Scientist: How does a small helical binder cover a surface where aromatic and aliphatic side chains lie among charged ones, without stranding polar groups away from water?

Colleague: That is the problem posed by the target, a Mycobacterium core-binding (CB) domain-containing protein. All structures and binding outcomes here are computational predictions, not experimental measurements.

Scientist: The target sequence is MTVRVQRVDEGYRLGGDWEGLDSANAFLTHLAGRGFSAATVRAYAFDVANLARFLTERDVTLSEVQAPLVFDWIDWQGYAAPVGPSRAQLQPRR

The starting minibinder, our first parent, is MTFEEALEIIEESKERVKELIKEIKEESEGSETTVEARYLAAILQAKENYLIVKEARGKFSKKEREELVKEIEEAFEELVKLAEEQ

A model of the two together, with the target as the first chain:
């Protein structure tokens, strides 16, 4: 399974095969529409692509995620990929 | 960063993500895609807050780190409940 970050006219989107793809793209489109910078949206796109890989390996859908799994995701990022996506916060640019 | 500042960051992040979830709800009339997009907001908030705890591992006692984790879990559960609401 491959989820890729794609640059588009309106910012960034995800392409590939993943059950949460449409939901992720709705989320990223919302952030762009709310004035998040292109750099911030890009960072979240990479975060979500990374999450998609993690969840696919665990055979878990977005709606099944619980807090302990988020801890596991963070530990897995450090183990599998020493340098993760940007640490942007979910706040509009002001 | 102090322990109290970390608690404030978790609470402030939770409140801002609540607003983001409400905005996503307003854009859509409750389609399944937007419900899952709201879940993403909660997941990313939890991830960002867990990174604060991990990056500050030498600055907080074990008991303080456990309390921060508890606050992160409680915030996540609150956000998930909001994401599921009509």
């Amino acid at each position: 399974m491959t989820v890729r970050v794609q640059r588009v006219d309106e910012g960034y989107r995800l392409g590939g095969d993943w059950e949460g793809l449409d939901s992720a793209n709705a989320f990223l489109t919302h952030l762009a529409g709310r004035g998040f910078s292109a750099a911030t949206v890009r960072a979240y796109a990479f975060d979500v692509a990374n999450l998609a890989r993690f969840l696919t390996e665990r055979d878990v859908t977005l709606s099944e995620v619980q807090a302990p799994l988020v801890f596991d995701w963070i530990d897995w990022q450090g183990y599998a990929a020493p340098v993760g996506p940007s640490r942007a916060q979910l706040q509009p640019r002001r | 960063m102090t322990f109290e500042e970390a608690l404030e960051i978790i609470e402030e992040s939770k409140e801002r993500v609540k607003e983001l979830i409400k905005e996503i709800k307003e854009e859509s009339e409750g389609s399944e895609t937007t419900v899952e997009a709201r879940y993403l907001a909660a997941i990313l908030q939890a991830k960002e807050n867990y990174l604060i705890v991990k990056e500050a591992r030498g600055k907080f006692s074990k008991k303080e780190r456990e309390e921060l984790v508890k606050e992160i879990e409680e915030a996540f559960e609150e956000l998930v409940k909001l994401a599921e609401e009509q």

Each round mutates the parent, meaning the best binder so far. What comes of E36H in helix 2 with E73W in helix 3?

Colleague: The ranking is about level, so the parent stays. Histidine removes a negative charge near the target's E19 but gives up a hydrogen bond to its S23. Tryptophan keeps target A67 and trades F71 for P68.

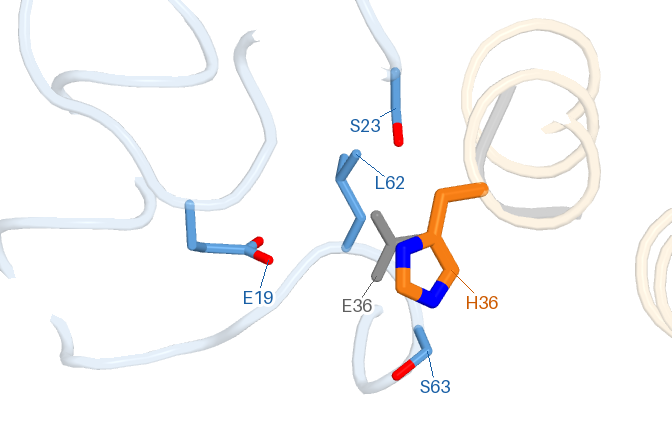
Binder mutation E36H near target E19, S23, L62 and S63, with the old side chain gray, the new one orange and the target's residues blue. Only one of the repeated predictions is pictured each time, with dashes for its possible hydrogen bonds; some don't hold up in repeat predictions, and the text doesn't count them.

Scientist: What about E23T in helix 1 and I43F in helix 2?

Colleague: That pair ranks lower. Threonine still hydrogen-bonds to target H30 but cannot keep the salt bridge with R34. Phenylalanine gains target L62 while losing V70 and W73. Either change could be responsible.

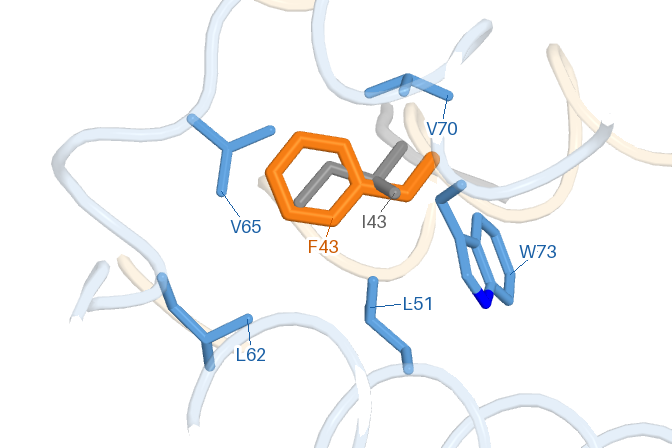
I43F among target L51, L62, V65, V70 and W73.

Scientist: And L44V with K54Q, both in helix 2?

Colleague: Together they are predicted to impair binding. Valine still meets target F27 and Y44, though with less hydrocarbon to bury. Neutral glutamine forfeits lysine's salt bridge to target D75 and only grazes I74.

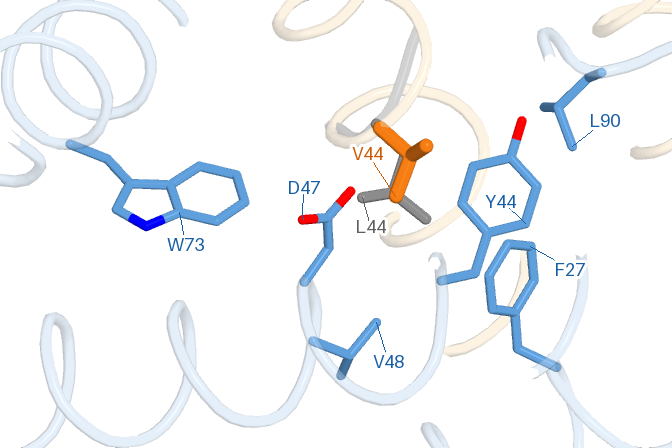
L44V beside target F27, Y44, D47, V48, W73 and L90.

Scientist: How do E36A and E73Y fare?

Colleague: They rank below the parent. Tyrosine adds target P68 to the existing A67 and F71 contacts, while alanine loses the hydrogen bond to target S23. Histidine lost that bond too without a net penalty, so it is an incomplete explanation.

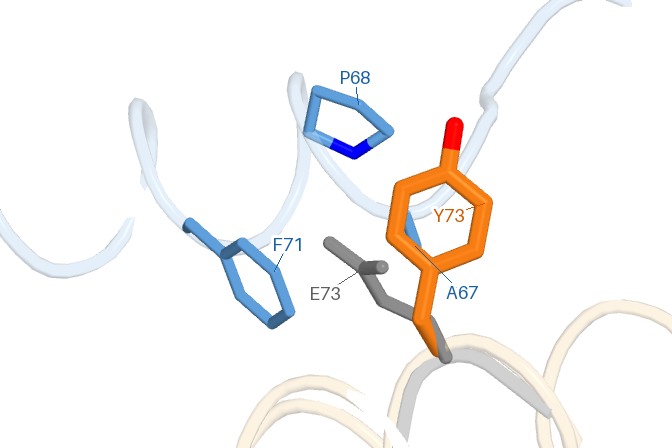
E73Y with target A67, P68 and F71.

Scientist: Suppose the mutations are K22R in helix 1 and E55I in helix 2.

Colleague: Predicted binding is essentially unchanged, and neither is kept. Position 22 has no lasting contact with the target either way. Isoleucine drops glutamate's contact with target R87, which suggests that contact is dispensable.

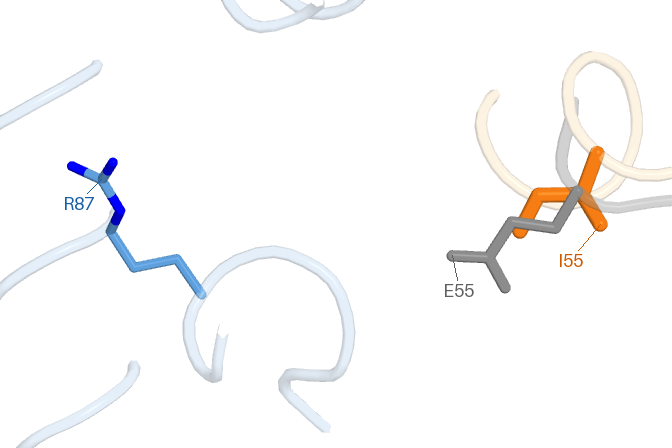
E55I and target R87.

Scientist: What happens with T33M, in the loop before helix 2, plus E36T?

Colleague: The design ranks lower. Methionine preserves the packing on target D22 and S23 and the backbone hydrogen bond to S23. Threonine at 36 rests against target S23 and L62 without glutamate's hydrogen bond. Removing the like charge near target E19 has yet to bring a net gain.

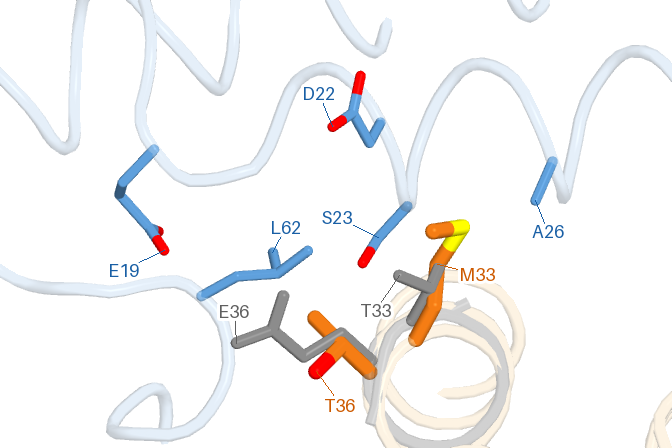
T33M and E36T near target E19, D22, S23, A26 and L62.

Scientist: Take L44V again, now with Y50N in helix 2.

Colleague: This combination is predicted to impair binding. Valine keeps target F27 and Y44, and asparagine keeps F71 and I74. Both are smaller than what they replace, and asparagine is polar, so I suspect poorer coverage of these hydrophobic patches.

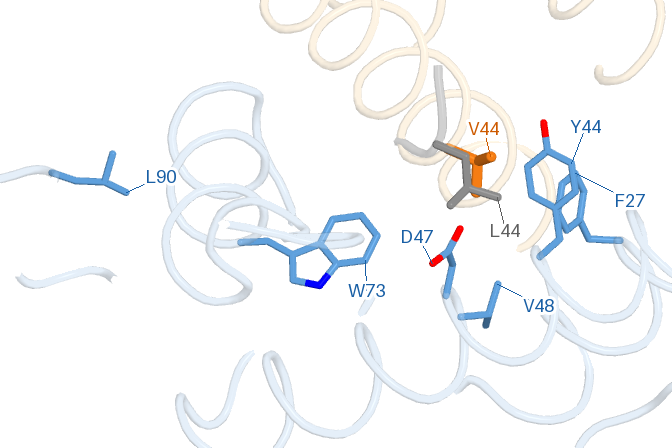
L44V facing target F27, Y44, D47, V48, W73 and L90.

Scientist: What about A46V and Y50F, a turn apart in helix 2?

Colleague: They roughly tie with the parent, which remains in place. Valine sits on target V70 as alanine did. Phenylalanine retains target F71 and I74 and adds V70, so the ring may matter more than the hydroxyl in this parent.

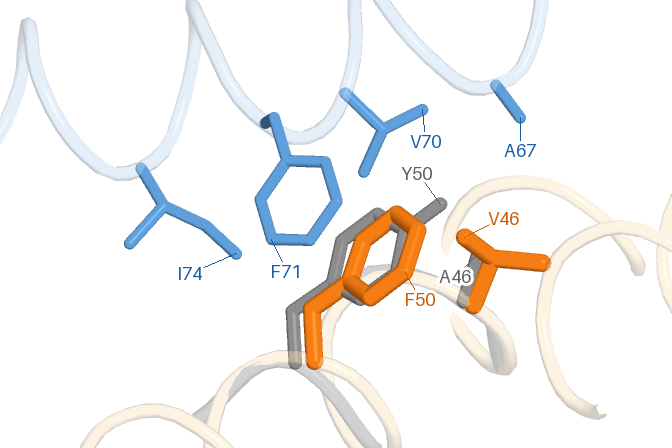
Y50F and A46V against target A67, V70, F71 and I74.

Scientist: How about I24Q in helix 1 with L44F?

Colleague: The pair is predicted to improve binding and becomes the new parent. Glutamine lies against target H30, as isoleucine did. Phenylalanine extends beyond leucine's partners, target F27 and Y44, to D47, V48 and W73. A broad ring plausibly fills this aromatic pocket better, although the two mutations are not tested separately.

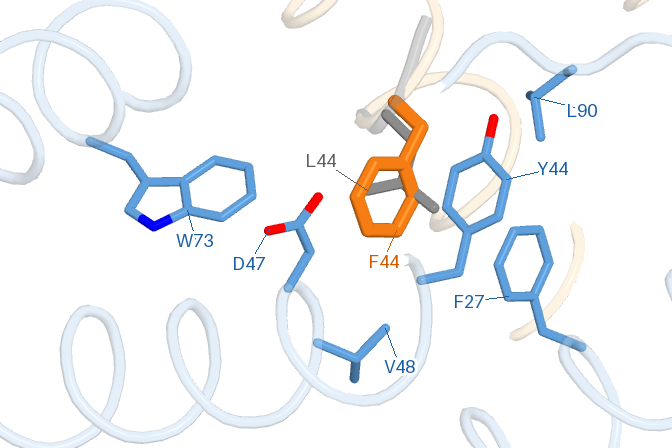
L44F amid target F27, Y44, D47, V48, W73 and L90.

Scientist: On that parent, what do A41Y and A46I in helix 2 do?

Colleague: They lower the ranking. Where alanine barely reached, tyrosine packs against target F27, H30, L31 and L90 and hydrogen-bonds to H30. Isoleucine spreads from target V70 to A67 and F71. However, binder L20 loses target H30 and L90, and binder E23 loses its packing on R34, so the added bulk may displace helix 1.

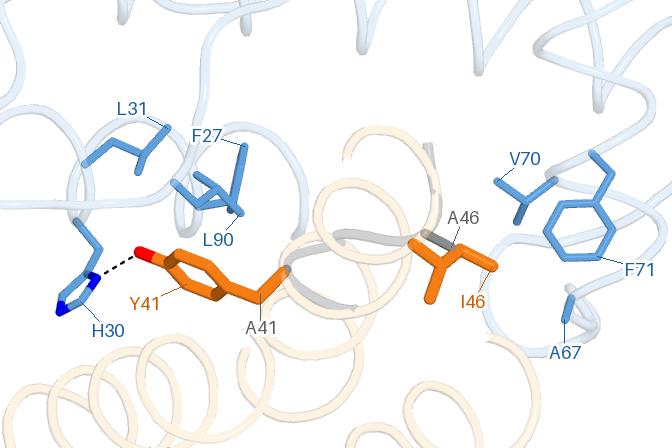
A41Y and A46I with target F27, H30, L31, A67, V70, F71 and L90.

Scientist: And F44N together with Y50T?

Colleague: That design ranks far lower. Asparagine retains only target F27 and Y44. Threonine keeps target I74 but loses F71 and the hydrogen bond that tyrosine makes to D75 in this parent. Replacing both rings with small polar groups probably leaves hydrophobic surface poorly covered.

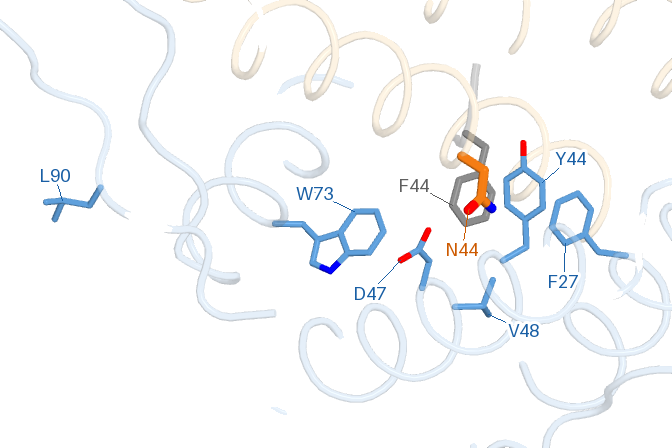
F44N alongside target F27, Y44, D47, V48, W73 and L90.

Scientist: What of A37I, early in helix 2, with Y50V?

Colleague: They are predicted to impair binding severely. Isoleucine touches target A26 and F27 just as alanine did, possibly with crowding. Valine holds target F71 and I74 but loses D75. Hydrophobicity alone may not suffice at 50, though 37 could share the blame.

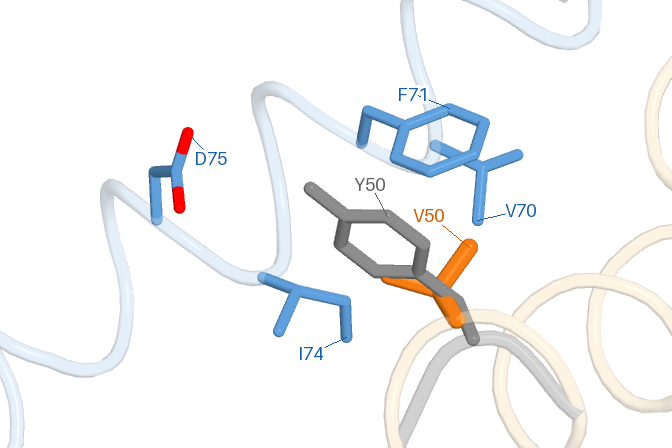
Y50V near target V70, F71, I74 and D75.

Scientist: Where do A41D and V69I, the latter in helix 3, land?

Colleague: They rank about even with the parent, so they are not carried forward. Isoleucine meets target F71 as valine did. Aspartate settles against target F27, and helix 1 loses contacts with target L90 and Q91. The contacts don't explain why this is tolerated.

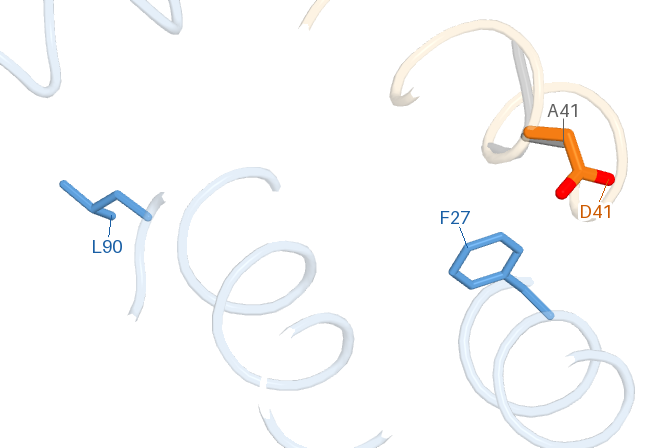
A41D with target F27 and L90.

Scientist: What about F44Y with K47T, also in helix 2?

Colleague: The ranking falls sharply. Tyrosine keeps most of phenylalanine's partners, exchanging target W73 for L90, but brings a hydroxyl into a largely nonpolar pocket. Threonine loses lysine's salt bridge to target D47 and its packing on W73. Lysine offers both a charge and a long hydrocarbon stem, so its loss may be costly, but the effects can't be separated.

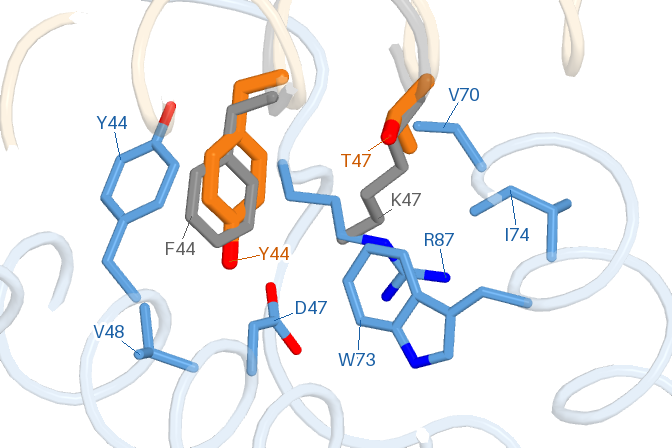
F44Y and K47T among target Y44, D47, V48, V70, W73, I74 and R87.

Scientist: How do R16F in helix 1 and Y39W in helix 2 compare?

Colleague: They rank higher, and both join the parent. Arginine touched only target Q91, whereas phenylalanine nestles among R34, F36, L90, Q91 and P92. Tryptophan keeps tyrosine's contact with target S63, adds L62, and hydrogen-bonds to the backbone at L62 and V65. Binder E12 and E19 also gain salt bridges to target R94 and R34, respectively. Either ring could contribute.

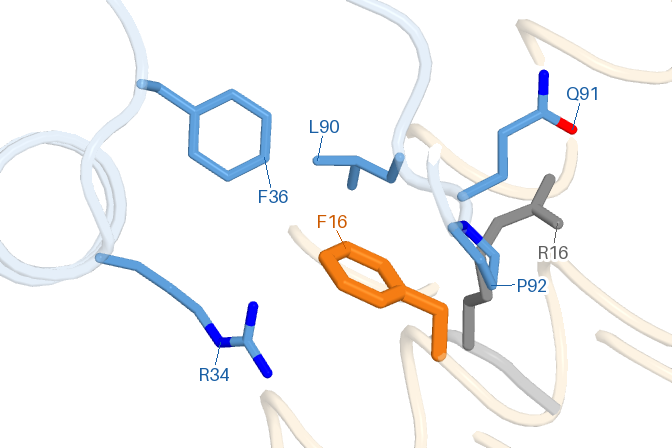
R16F beside target R34, F36, L90, Q91 and P92.

Scientist: And F16R combined with A46V?

Colleague: This is predicted to impair binding greatly, so the parent stands. Valine packs on target V70 and F71, which alanine only brushed. Arginine finds no stable partner, and both new salt bridges disappear. Since A46V was tolerated alongside Y50F earlier, losing the ring at 16 is the likelier cause.

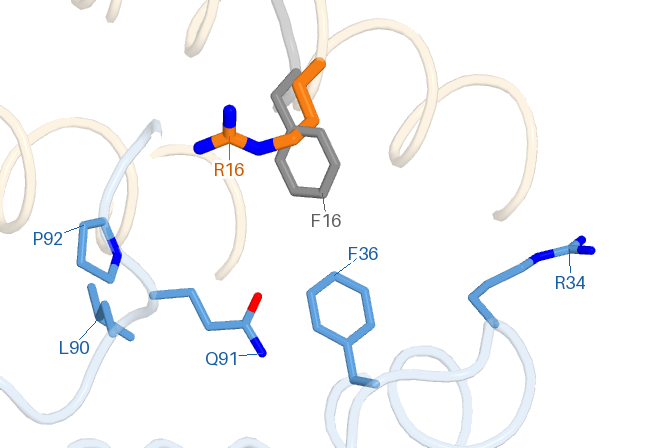
F16R near target R34, F36, L90, Q91 and P92.

Scientist: Which design comes out best overall?

Colleague: The one carrying R16F, I24Q, Y39W and L44F. It ranks far higher than the start, and its interface is predicted with confidence.

Its sequence is MTFEEALEIIEESKEFVKELIKEQKEESEGSETTVEARWLAAIFQAKENYLIVKEARGKFSKKEREELVKEIEEAFEELVKLAEEQ

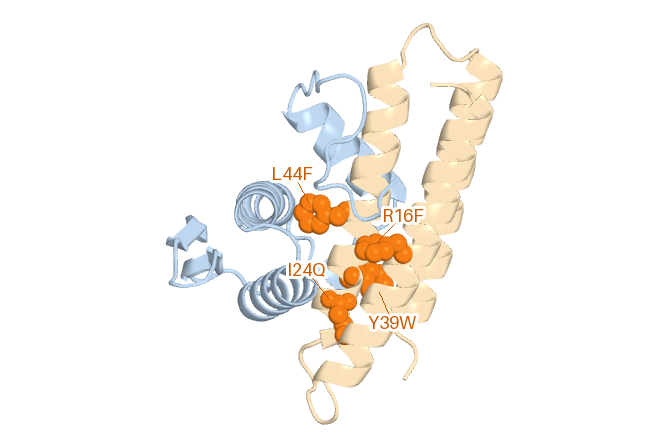
The final complex, with the target pale blue, the binder pale orange and side chains that differ from the start as orange spheres.

Scientist: So what does this target want from a binder?

Colleague: The predictions favor aromatic anchors, with the caution that every mutation came paired. Binder position 44 suits phenylalanine, against target F27, Y44 and W73, and so does 16, near target F36, L90 and P92. Position 50 favors a ring over target F71 and I74, while tryptophan at 39 offers both packing and backbone hydrogen bonding. Binder L40 and I43 supply aliphatic packing between them.

Around that core, the models favor keeping opposite charges paired: binder K47 with target D47, K54 with target D75, E19 and E23 with target R34, and E12 with target R94. They argue against small side chains at 44 and 50, short neutral replacements for binder E23, K47 or K54, and bulky additions at 37 or at 41 and 46 together, where a larger side chain may cost contacts elsewhere.